The target is a DUF3168 domain-containing protein from Desulfarculaceae.

Target sequence: MTRAQIIGDLMDCLRAMGPDQGQALAAAQVLRGIHLASEMNQMPGLCLFNERVETVEQSDRTAERRLVLHLWGAVHAVDQDYGQLDALAASVLAALADPALNPHWARTSAGPLEVYEGGAGDPLGLFDLELWVTYESPLATL

Starting minibinder sequence: MNRRGESRGGRRRRELIREIKFKLMGLYFILTMIYGNLDNILKKLEEESEKESSEIIEKLIEIIRKILDIILAIIEIILEILKIIFEL

Nothing here has been measured at the bench: the structures and all effects on binding are a model's predictions.

Consider F22N, in the binder's first helix. Relative to the parent, the best design so far and for now the starting sequence, predicted affinity is sharply lowered. Phe22 lies against the target's Glu114, Tyr116, Leu126, Phe127 and Asp128, and with asparagine there the model cannot place the binder reliably. A small, polar amide probably cannot cover this stretch of sheet as the ring does, so Phe22 stays.

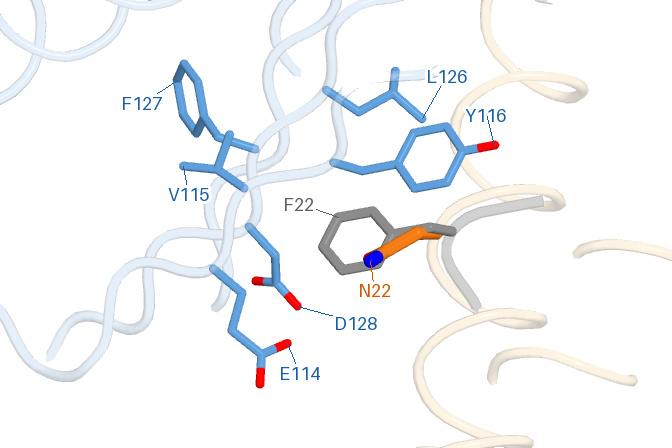
F22N laid onto the parent's pose, with the old side chain in gray, the new one in orange, and target residues including Tyr116, Leu126 and Phe127 in blue. Here and below, any dashes link polar atoms that lie close in one sampled model; the text goes by what most predictions agree on, which may be fewer bonds.

Think of M33Y as a downgrade to predicted binding. The binder's Met33 rests on Asn41 and Gln42 in a target loop, whereas tyrosine keeps only Gln42. Elsewhere, binder Asn37 loses its hydrogen bond to the backbone of target Asn41, and binder Lys23 and Glu76 stop packing against target Tyr116 and Leu36, respectively. I suspect the rigid ring fits the loop less well than flexible methionine and nudges the whole binder. The edit is dropped.

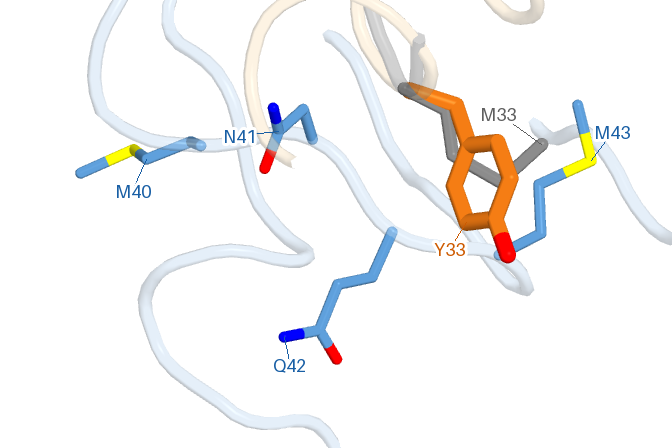
M33Y beside the target's Met40, Asn41, Gln42 and Met43.

My note on Y35R, also in the first helix, is that it seems to hurt modelled binding badly. The binder's Tyr35 only grazes target Ser38, yet the mutant has no dependable docking arrangement. So faint a contact does not explain so large a loss. The parent keeps its tyrosine.

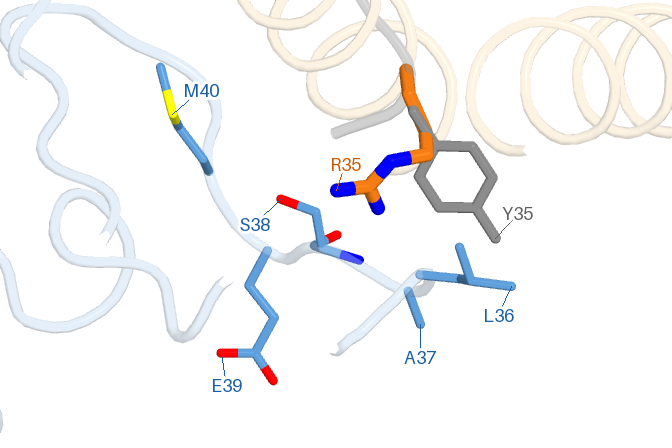
Y35R superimposed on the parent's pose, alongside target residues Leu36 through Met40.

The E19Y mutant, set against the parent, is predicted to be a roughly equivalent binder. Neither glutamate nor tyrosine at this first-helix position makes a lasting contact with the target, which is probably why exchanging a charge for a ring matters so little. Binder Tyr35 picks up packing against target Ala37, with no evident benefit, and the edit is not kept.

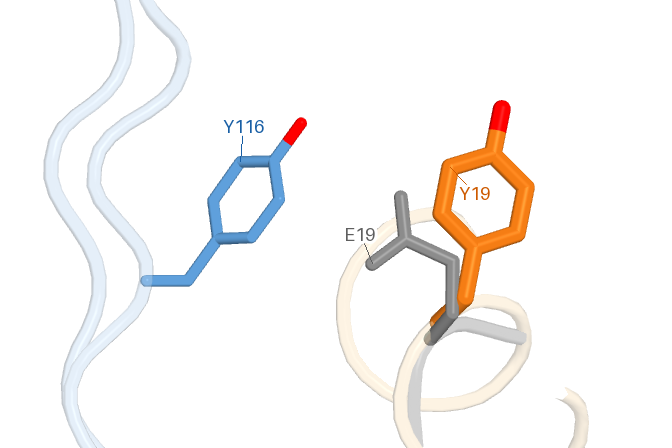
E19Y shown with the target's Tyr116.

My guess from the model is that G26V greatly weakens binding. Gly26, on the binder's first helix, just brushes target Leu124 and Leu126, and with valine no convincing complex emerges. A hydrophobic side chain next to leucines can look attractive, but glycine may be what lets the helix approach so closely, leaving no room for a branched group. Gly26 remains.

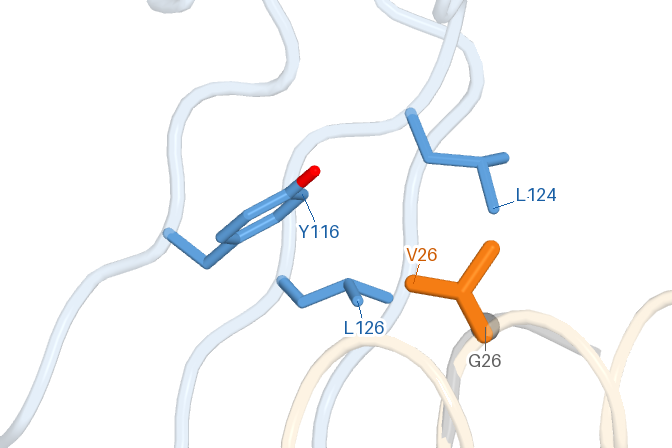
G26V placed on the parent's pose, near target Tyr116, Leu124 and Leu126.

Consider Y28P. Compared with the parent, computed affinity falls steeply. The binder's Tyr28 packs against target Leu31 and Cys47, while the proline mutant cannot be positioned with any certainty. Proline removes the ring and also lacks the backbone NH needed within a helix. Lost packing, a distorted first helix or both could be responsible, and the edit is discarded.

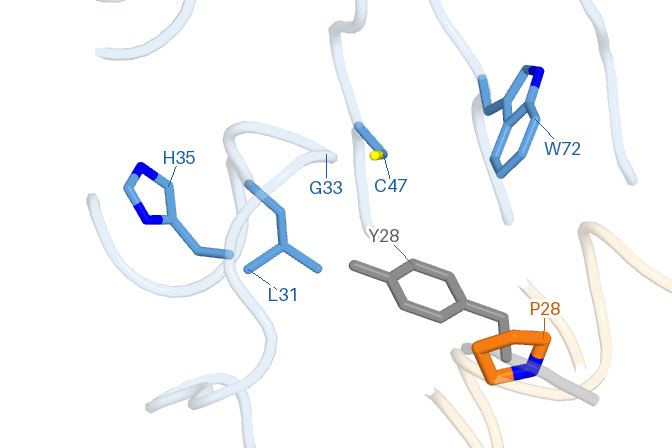
Y28P overlaid on the parent's pose, with target residues including Leu31, Gly33, Cys47 and Trp72.

Think of F22Y as a major downgrade to expected binding. It adds only a hydroxyl to the binder ring that covers target Tyr116, Leu126 and their neighbors, yet the model no longer settles on a binding mode. The hydroxyl may be crowded, or buried without a suitable partner. Taken with F22N, this suggests that the site needs both the shape and the nonpolar character of phenylalanine, which is retained.

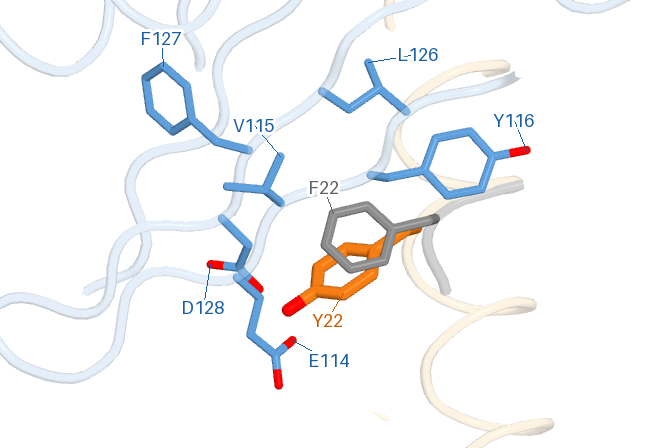
F22Y set onto the parent's pose, among target residues Glu114 to Tyr116 and Leu126 to Asp128.

My note on F86Y, near the end of the binder's second helix, is that it seems to help predicted binding. Phe86 sits against target Phe49, Glu51, His70 and Trp72. Tyrosine preserves that packing and adds hydrogen bonds to target Trp72 and Asp128. The chemical change is the same as at binder position 22, but here the hydroxyl finds polar partners within reach, which likely accounts for the gain. This mutant becomes the parent.

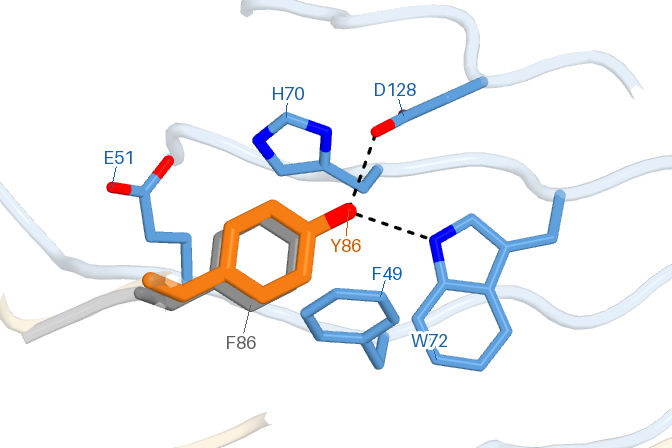
F86Y with the target's Phe49, Glu51, His70, Trp72 and Asp128.

The Y35M mutant, set against this new parent, is computed to be a far weaker binder. Binder Tyr35 now leans on target Ala37, and replacing it with methionine leaves the complex poorly defined. Since both a charged and a hydrophobic flexible chain fare badly here, something particular to tyrosine may matter, though its modest target contacts do not reveal what. Tyr35 stays.

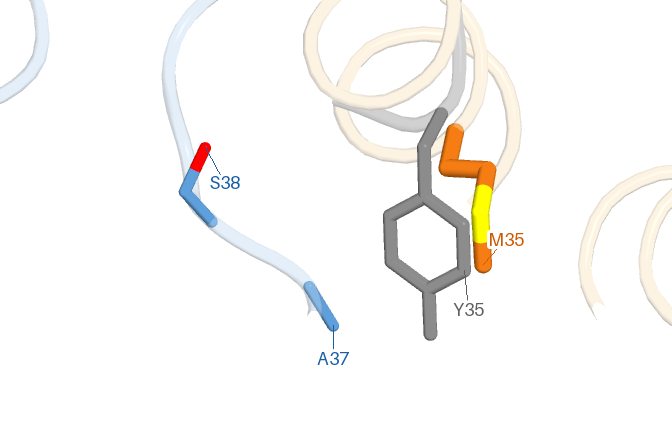
Y35M laid over the parent's pose, next to target Ala37 and Ser38.

My guess, going by the prediction, is that L82N severely weakens binding. Leu82, on the binder's second helix, touches target Trp72, and the asparagine mutant finds no trustworthy placement. Leucine is a natural partner for the broad indole surface, whereas asparagine is costly to take out of water and less comfortable in a helix. Either effect could contribute, and the parent is unchanged.

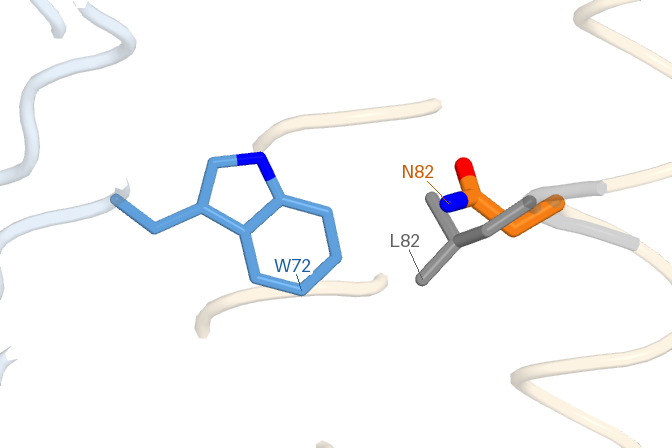
L82N superimposed on the parent's pose, with target Trp72.

Consider K21E. Relative to the parent, modelled affinity is much lower. Lys21, on the binder's first helix, forms salt bridges with target Glu114 and Asp128, and after the charge reversal the binder's position becomes uncertain. The simplest reading is that attraction has turned into repulsion, with a carboxylate facing an already acidic patch. The lysine is kept.

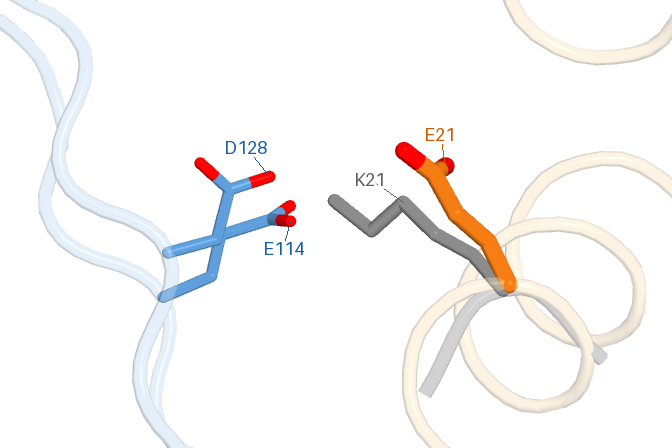
K21E placed on the parent's pose, beside target Glu114 and Asp128.

Think of M25I, in the first helix, as an upgrade to predicted binding. Isoleucine contacts target Trp72 and Leu126 just as methionine does, so the visible differences lie elsewhere. Binder Tyr28 gains a hydrogen bond to the backbone of target Gly33, and binder Leu79 comes to rest on target Ile34 and Trp72. In exchange, binder Lys23 and Glu76 give up packing with target Tyr116 and Leu36, and binder Asn37 loses its hydrogen bond to the backbone of target Asn41.

Those same losses accompany M33Y, but here new contacts come with them. Perhaps the shorter, branched side chain lets both helices settle more snugly around target Trp72. M25I joins F86Y in the parent.

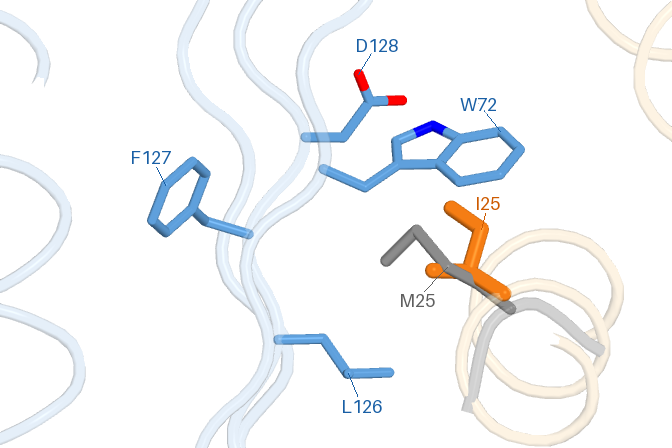
M25I with the target's Trp72, Leu126, Phe127 and Asp128.

My note on E87M is that it seems not to matter for computed binding. At the tip of the binder's second helix, neither glutamate nor methionine engages the target consistently. The added hydrophobic surface apparently has nothing to cover, even right next to binder Tyr86, and the edit is not carried forward.

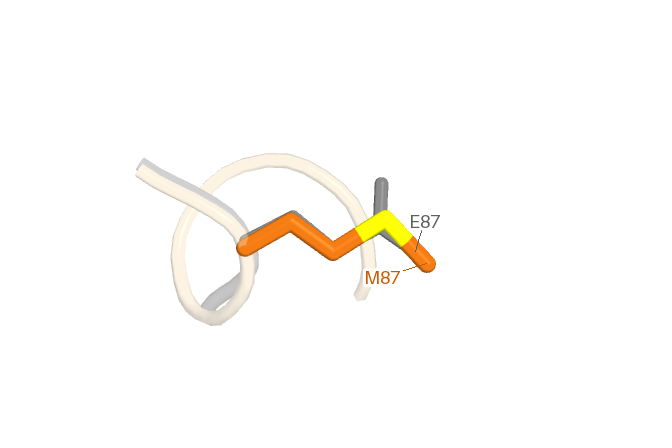
E87M on the binder, with no target residue near enough to draw.

The K83I mutant, compared with the parent, is expected to bind about equally well. Lys83, on the binder's second helix, only skims target Phe49, and isoleucine packs against it more fully. Meanwhile, binder Tyr28 loses its hydrogen bond to the backbone of target Gly33. The gain and the loss may simply cancel, and Lys83 stays.

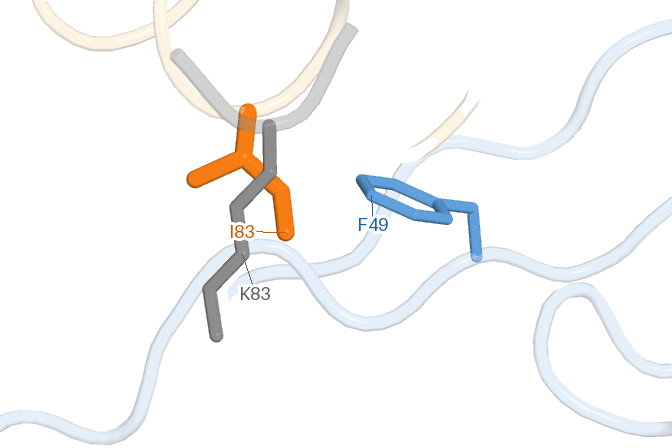
K83I next to the target's Phe49.

My guess from the calculation is that G26I drastically weakens binding. The binder's glycine lightly touches target Leu124 and Leu126, while the isoleucine mutant yields no credible bound arrangement. This echoes valine and again suggests a lack of space. Both replacements are branched close to the backbone, however, so neither tells us whether alanine would fit. The glycine is retained.

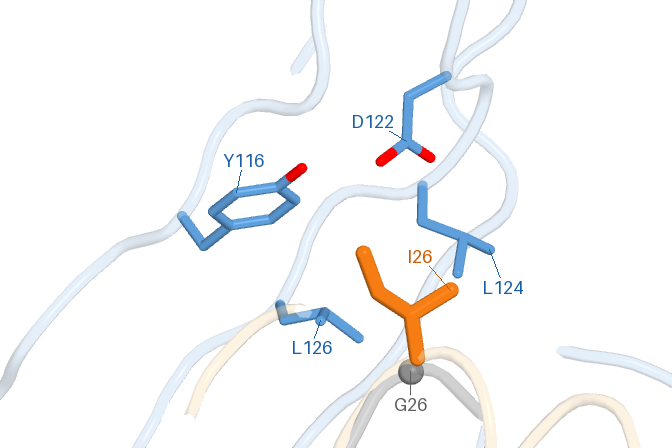
G26I overlaid on the parent's pose, with target Tyr116, Asp122, Leu124 and Leu126.

Consider N37Y. Relative to the parent, predicted affinity is neither appreciably raised nor lowered. Asn37, on the binder's first helix, lies against target Asn41, whereas tyrosine makes only glancing contact with target Met40. The packing it gives up therefore appears to contribute little, and the edit is set aside.

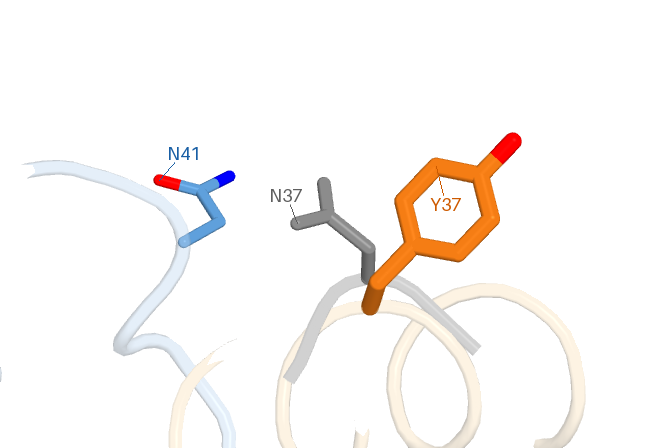
N37Y shown with the target's Asn41.

The best design overall carries F86Y and M25I. It is predicted to bind far better than the starting sequence, and its interface is modelled with confidence.

Final sequence: MNRRGESRGGRRRRELIREIKFKLIGLYFILTMIYGNLDNILKKLEEESEKESSEIIEKLIEIIRKILDIILAIIEIILEILKIIYEL

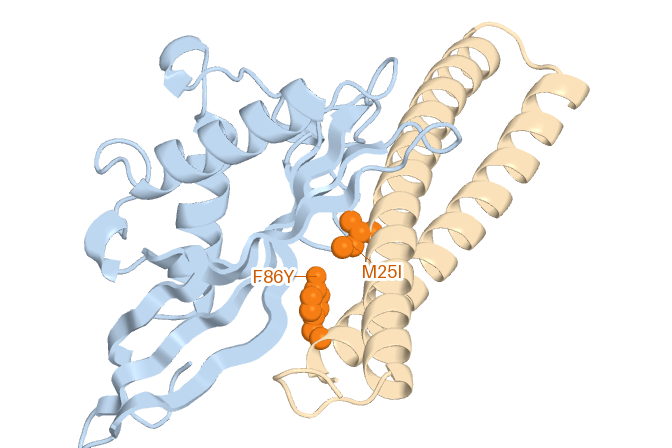
The whole final complex, with the target in pale blue, the binder in pale orange, and the altered side chains, Ile25 and Tyr86, as orange spheres.

For this target, the predictions favor a closely fitted hydrophobic core with well-placed polar partners. On the binder's first helix, that means phenylalanine at 22 against target Tyr116 and Leu126, isoleucine at 25 against target Trp72 and Leu126, glycine at 26, and a positive charge at 21 facing target Glu114 and Asp128. They also favor keeping the binder's Tyr28, its flexible Met33 and, for less obvious reasons, Tyr35. Binder Phe29 packs broadly around target Met40, Cys47 and Trp72, although no edit tests it. On the second helix, they favor a nonpolar leucine at 82 against target Trp72, and a tyrosine at 86 that combines aromatic packing with hydrogen bonds to target Trp72 and Asp128.

The predictions argue against branched bulk at binder position 26, a negative charge at 21, asparagine or tyrosine at 22, proline at 28, tyrosine at 33, arginine or methionine at 35, and asparagine at 82. The more hydrophobic residues tried at 19, 37, 83 and 87 make little difference. The modelled gains come from conservative edits at binder positions that already touch the target's Trp72.